Mutational analysis of a nanobody designed against an HPt domain-containing protein

The target was an HPt domain-containing protein from Rhodobacterales.

Target sequence: MRAENVVALRLCEQIRQDAEPIAAIYRDLGTASAEHVVSRALGELALAMAGLADRVRAHDLADLDRQLRRLQGMAGPLGMVSLAEVAGDVRVCLTRADVTAFAAVWARLLRVAERSLSADTDLLDQTI

Starting nanobody, numbered sequentially: DVQLVESGGGLVQAGGSLRLSCAASGFTFDDSFEYWGRQAPGKGREWVSGILFFFGVTAYAKSVKGRFTISRDNAKNTLYLQMNNLKPEDTALYYCARRDRNDPSSLYWGQGTQVTVSS

A model of the two together, with the target as the first chain:
Amino acid sequence: MRAENVVALRLCEQIRQDAEPIAAIYRDLGTASAEHVVSRALGELALAMAGLADRVRAHDLADLDRQLRRLQGMAGPLGMVSLAEVAGDVRVCLTRADVTAFAAVWARLLRVAERSLSADTDLLDQTI
Amino acid sequence: DVQLVESGGGLVQAGGSLRLSCAASGFTFDDSFEYWGRQAPGKGREWVSGILFFFGVTAYAKSVKGRFTISRDNAKNTLYLQMNNLKPEDTALYYCARRDRNDPSSLYWGQGTQVTVSS
Repeated sequence: MRAENVVALRLCEQIRQDAEPIAAIYRDLGTASAEHVVSRALGELALAMAGLADRVRAHDLADLDRQLRRLQGMAGPLGMVSLAEVAGDVRVCLTRADVTAFAAVWARLLRVAERSLSADTDLLDQTI
Repeated sequence: DVQLVESGGGLVQAGGSLRLSCAASGFTFDDSFEYWGRQAPGKGREWVSGILFFFGVTAYAKSVKGRFTISRDNAKNTLYLQMNNLKPEDTALYYCARRDRNDPSSLYWGQGTQVTVSS
């Protein structure tokens, strides 16, 4: 997807990715097996994120803390440092019942998740 | 500190089964990639099977797919490898391994458990 109108948003939303966790999987398993594992893991993270977004949209927040902890656990093994951090920030907002901060940090989580997934998916999609 | 201890190896006839265990201490198995590897006499180490538990993702080397099953019991903090239809070429020192969550360049593994498959 070409994003001419999104360039400023991408530049404003800096993300930190640690390449070593995925690189380690490649070293341990070899290219074909690692691509399979990583592709499956990215798909599961995308589904988890979509499910979270649907629940928040529907105001179903009862289980949100547990699902955010799961998201942090998925982000770590893939080196998605910013995603794990922002998911943690949302959890802090929930603990403090800070509605205003929650709305802002939630919006940031959505942007960081999109950027984090696009970066890794682009690497996988470059192979024909 | 972090320690992985493998057990369940032994001598078994071809076609037999064994279940290997890997008990973790000093940490709890989490969302990191955990796997079983093996080293046959005179050969390098090779991966066998791996798991990303919270993703529901398992993977197997081609030589063991369909015969081996990896699993994890979180209550016992233990990783398992069920090995069925064993072949003499499965003879090796089997070890479990994981990378440090905070330093993925660091690989932890146990001392291993010997599996010997007689023909």

All structures and outcomes described here were predicted computationally, and none was measured in an experiment.

1. The first mutant combined D31G, L52S and S105R. D31 (CDR1) had rested on target G73 and P77, while L52 (CDR2) grazed target V37, A41 and P77, and S105 (CDR3) grazed target E20. After these mutations, predicted affinity was far lower. No reliable binding mode emerged, perhaps because two side chains were shortened.

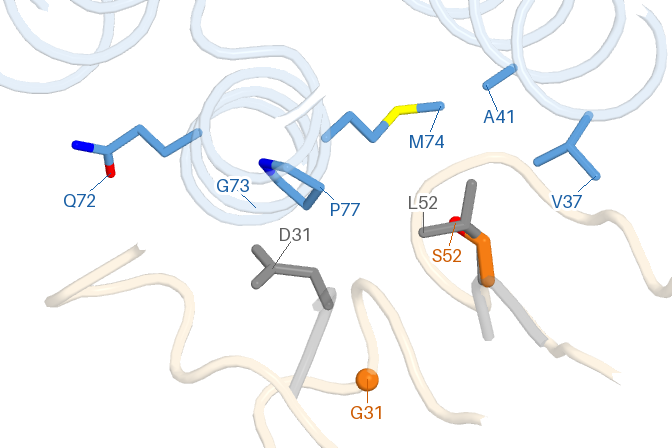
D31G and L52S overlaid on the earlier pose near target V37, G73 and P77, with old side chains gray, new ones orange and target residues blue. Dashes in these pictures mark polar contacts in a single prediction; some don't hold up in repeat predictions, and the text doesn't count them.

2. D31Y was joined by Y35N (CDR1) and R99M (CDR3). Y35 had lain against target D28, and R99 had touched target A24 and formed a salt bridge with D28. With these applied, modelled binding was greatly reduced. The nanobody could not be placed confidently, possibly because both partners of target D28 were replaced.

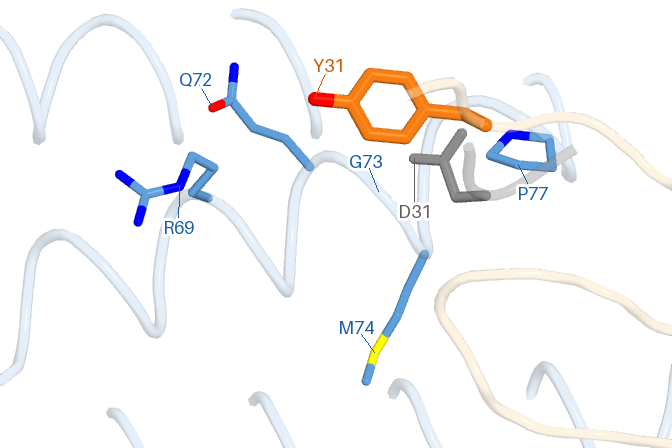
D31Y beside target G73, M74 and P77.

3. F54P replaced a CDR2 ring that only brushed target R70. In the starting design, it seemed strongly unfavorable to predicted binding. No dependable complex formed, which the loss of so faint a contact did not explain.

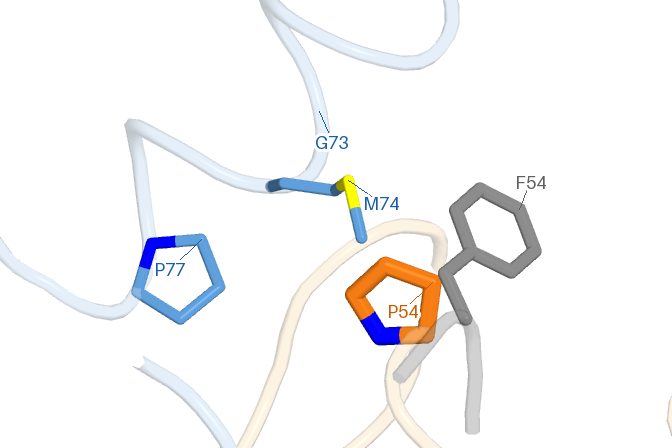
F54P near target G73, M74 and P77.

4. F33L (CDR1) accompanied G56D and V57D (CDR2). F33 had covered target I25 and L29, G56 had skimmed target R40, and V57 had sat on target V37 and R40. After these mutations, expected affinity was much lower. The pose was uncertain; a carboxylate against nonpolar target V37 may have been costly.

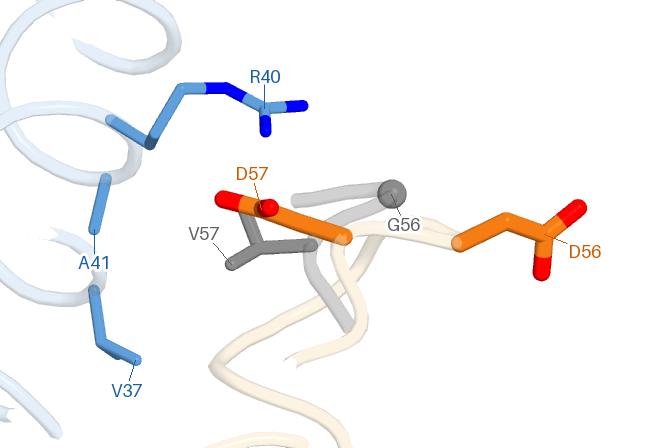
V57D and G56D overlaid on the earlier pose near target V37, R40 and A41.

5. D31L, S32M and Y35E all altered CDR1, where D31 had met target G73 and P77, S32 had grazed P77, and Y35 had met target D28. With these applied, computed binding was sharply reduced. No convincing pose remained, conceivably because the new glutamate repelled target D28.

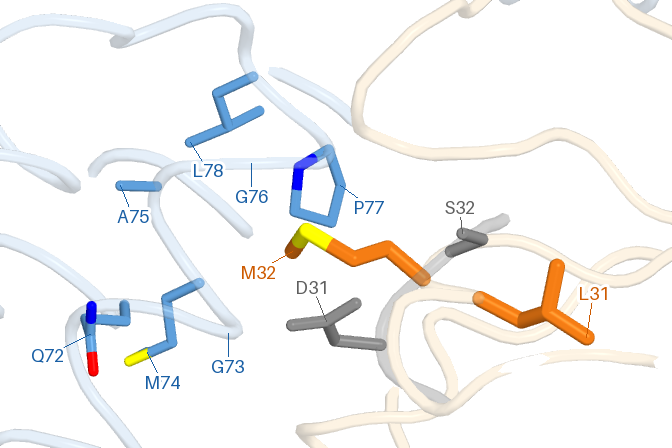
D31L and S32M overlaid on the earlier pose near target G73, G76 and P77.

6. N102R changed a CDR3 residue with no persistent target contact. Placed in the incumbent, still the starting design, it appeared highly unfavorable to predicted binding. The complex became uncertain, for reasons the contacts did not reveal.

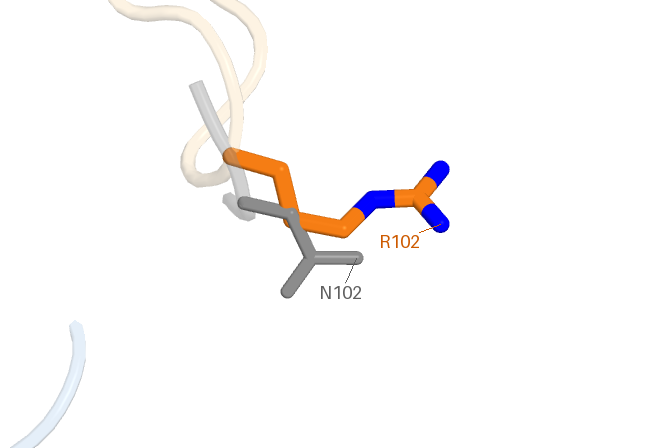
N102R, with no target residue near enough to draw.

7. F33L and N102R returned alongside R101L. F33 had covered target I25 and L29, whereas neither CDR3 residue had a lasting contact. After these mutations, predicted affinity was higher, and the mutant became the incumbent. L33 kept both contacts and added target D28, L101 settled on target P21, I25 and P77, and R102 skimmed the surface around target G76. Binder F54 gained target R70 and M74, while D31 left target G73. The new hydrophobic packing of L101 plausibly helped, although its share was not isolated.

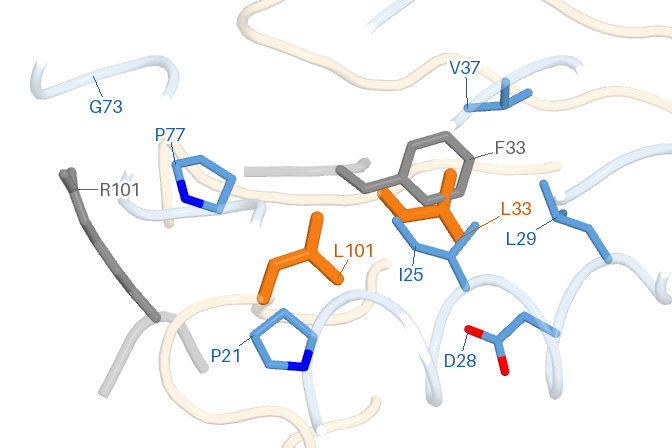
F33L and R101L among target P21, I25, L29 and P77.

8. R99L removed the arginine that touched target A24 and paired with D28, close to the like-charged target R27. With it applied, modelled binding was greatly reduced. No trustworthy pose was found, suggesting that the salt bridge outweighed any repulsion and that a nonpolar side chain could not substitute.

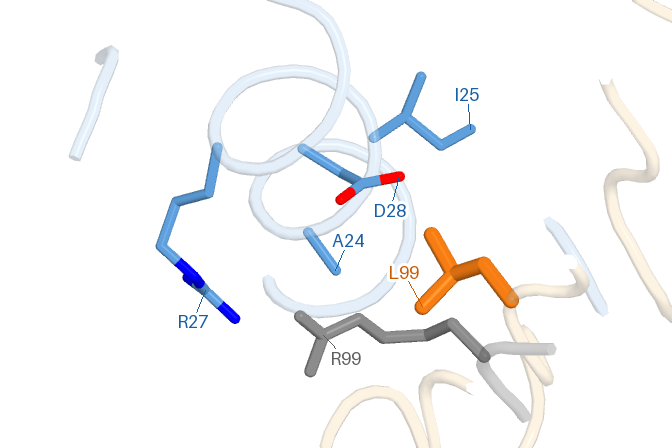
R99L beside target A24, R27 and D28.

9. G56D and V57I were combined with D100G (CDR3). Only V57 had steady contacts, with target V37 and R40. The combination seemed favorable to predicted binding and was carried forward. I57 additionally reached target A41 and E44, while D56 and G100 made no lasting contact. The larger aliphatic group probably covered the helix better, though indirect effects of the other mutations remained possible.

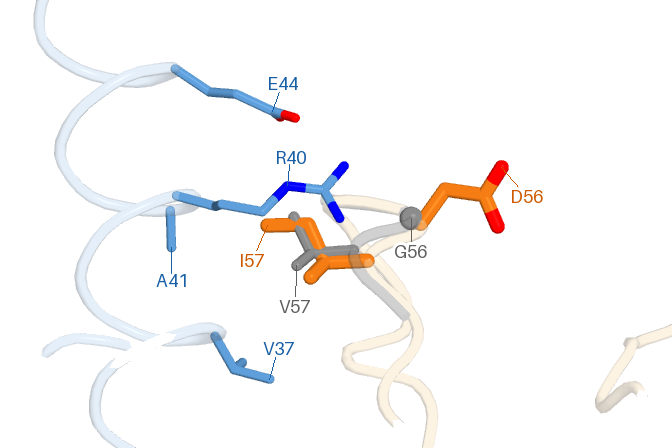
V57I and G56D near target V37, R40, A41 and E44.

10. F55Y (CDR2) came with L101K and R102K. F55 had nestled among target A41, E44, M74 and L78, and L101 among target P21, I25 and P77. In this incumbent, R102 touched target G76 and hydrogen-bonded to the Q72 backbone. After these mutations, computed affinity was far lower. Y55 kept its neighbors, adding target P77 and a hydrogen bond to the M74 backbone, but neither lysine held a contact. Disengagement of this part of CDR3 was the likelier cause.

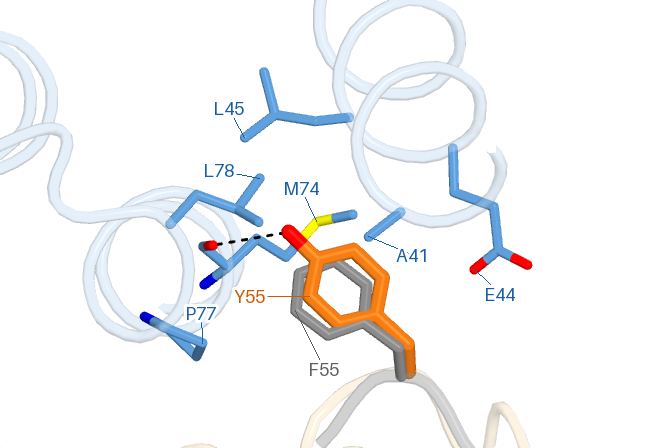
F55Y among target A41, E44, M74 and L78.

11. A59V enlarged a CDR2 residue that had just reached target V37. With it applied, predicted binding was roughly maintained, and the incumbent was kept. V59 met target S33 and V37, and framework W47 gained a hydrogen bond to the target L29 backbone, but these additions apparently brought little net benefit.

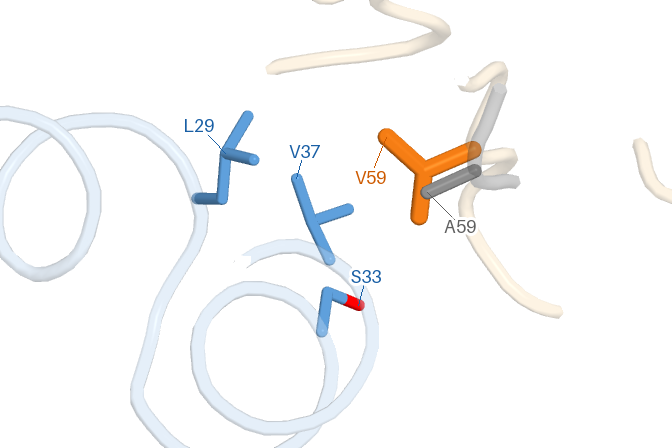
A59V near target L29, S33 and V37.

12. Y35F, R99E and R102H altered two partners of target D28 and the residue touching target Q72 and G76. Together they appeared strongly unfavorable to modelled binding. F35 still met target D28, and H102 touched target P21 and hydrogen-bonded to the G76 backbone, while binder P104 lost P21. E99 formed a salt bridge with target R27 but lay near target E20 and D28, whose repulsion probably dominated.

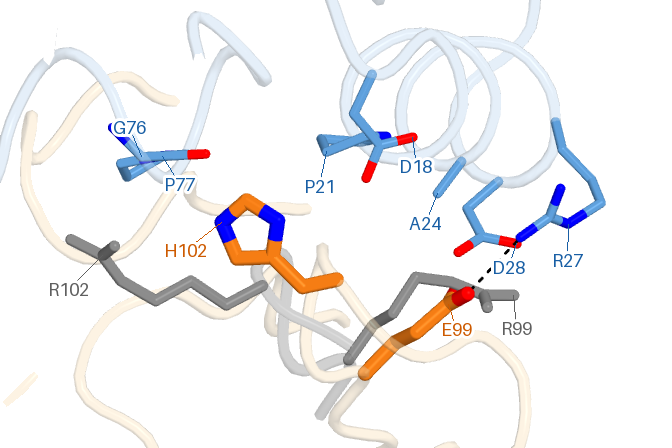
R99E and R102H near target P21, R27, D28 and G76.

13. F54P was tried again, with F54 now resting on target R70, G73 and M74. After this mutation, predicted affinity was higher, and the mutant became the incumbent. P54 and R102 both lay against target P77, and L52 gained target I25. The compact proline may have let the loops seat better. Its opposite effect in the starting design implied a dependence on the intervening mutations.

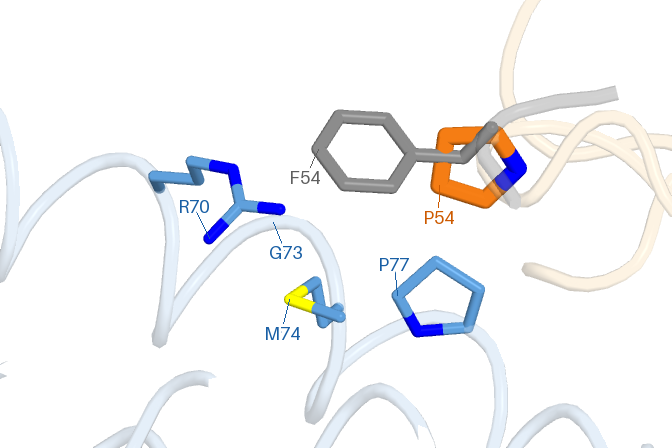
F54P beside target R70, G73, M74 and P77.

14. Y35L, R99V and L101D changed two partners of target D28 and the leucine on target I25 and P77. With these applied, expected binding was greatly reduced. L35 retained target D28, V99 scarcely reached it, and D101 met only target G76. Binder S32 and F55 replaced D31 and R102 on target P77. Losing both the salt bridge and the leucine's packing was the likely explanation.

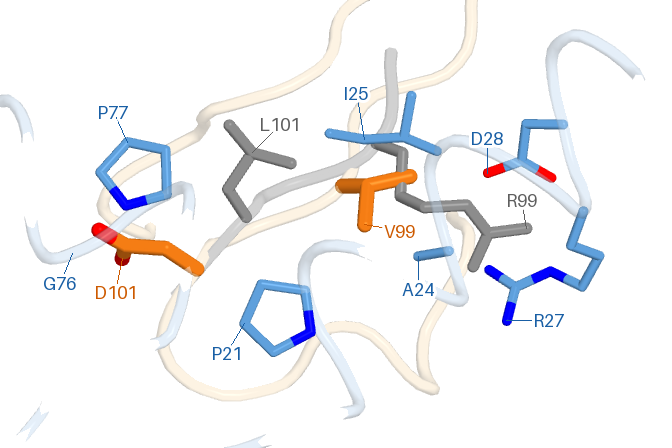
R99V and L101D near target I25, D28, G76 and P77.

15. L101N changed only the leucine lying on target I25 and P77. In the incumbent, it seemed unfavorable to predicted binding. N101 merely brushed target G76 and P77, and R102 lost both, although P54 and F55 gained contacts. A polar amide presumably suited this nonpolar patch poorly.

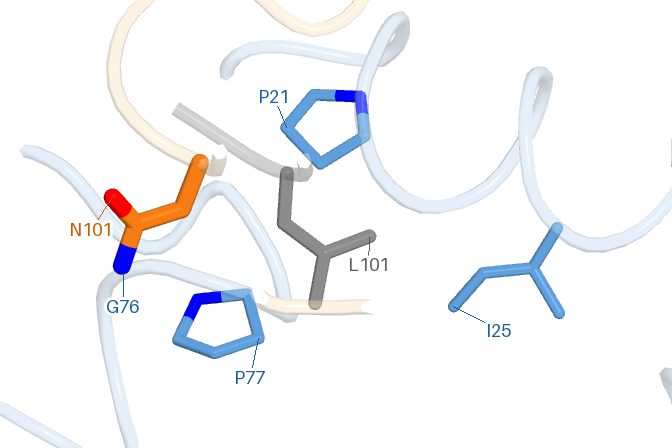
L101N near target P21, I25 and P77.

16. L33W, L52I and R99Q were introduced together. L33 had touched target I25, D28 and L29, L52 had spanned target I25 and V37, and R99 had paired with target D28. After these mutations, computed affinity was much lower. No credible pose emerged; the missing charge or crowding by tryptophan could have been responsible.

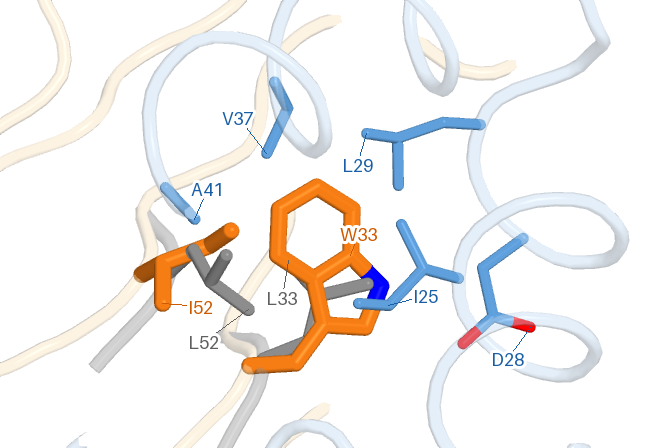
L33W and L52I overlaid on the earlier pose near target I25, L29 and V37.

17. L101I exchanged the leucine on target I25 and P77 for its isomer. With it applied, modelled binding was reduced. I101 touched target P21 and P77 but not I25. Binder P54 and R102 lost target P77, and R99 lay less closely against target D28. Shape thus appeared to matter as well as hydrophobicity.

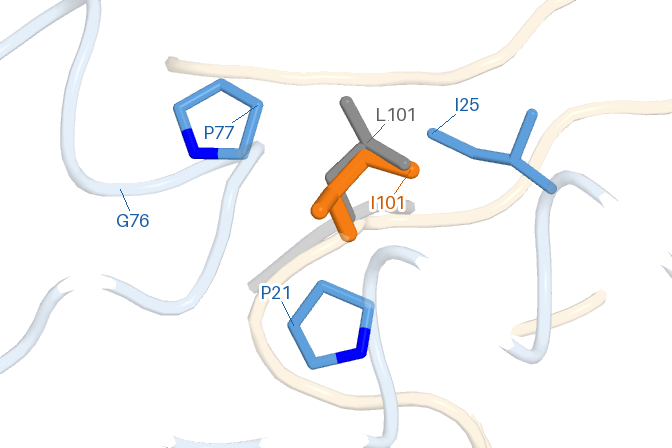
L101I among target P21, I25, G76 and P77.

18. L52E put an acid in place of the leucine on target I25 and V37. It seemed highly unfavorable to predicted binding. The nanobody had no well-defined placement, probably because burying a charge against aliphatic side chains was costly.

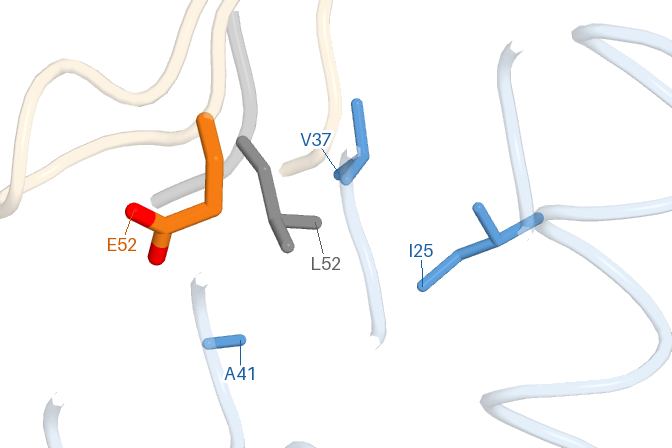
L52E overlaid on the earlier pose near target I25, V37 and A41.

The best design was mutant 13, carrying F33L, F54P, G56D, V57I, D100G, R101L and N102R. Its interface was confidently modelled, and it was predicted to bind far better than the starting nanobody.

Final sequence: DVQLVESGGGLVQAGGSLRLSCAASGFTFDDSLEYWGRQAPGKGREWVSGILFPFDITAYAKSVKGRFTISRDNAKNTLYLQMNNLKPEDTALYYCARRGLRDPSSLYWGQGTQVTVSS

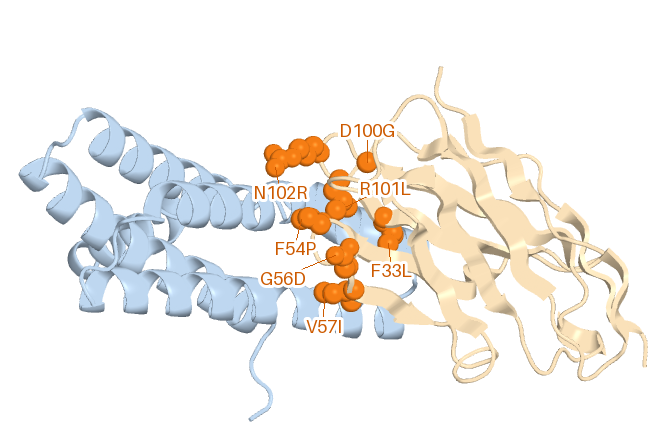
The final complex, with the target pale blue, the nanobody pale orange and side chains differing from the start as orange spheres.

Overall, the predictions favored broad nonpolar packing anchored by a salt bridge from binder R99 to target D28, with binder Y35 alongside. They favored leucines at binder positions 33, 52 and 101 around target I25, with even isoleucine inferior at 101. In CDR2, the preferred design placed aromatic F55 against target A41, M74 and L78, and aliphatic I57 against target V37 and R40. Binder W47 and P104 added packing but were never varied. Binder P54 and R102 sat on target P77, yet each was unfavorable alone in the starting design. The predictions argued against removing the positive charge at binder position 99, placing an acid at 52, or making 101 polar.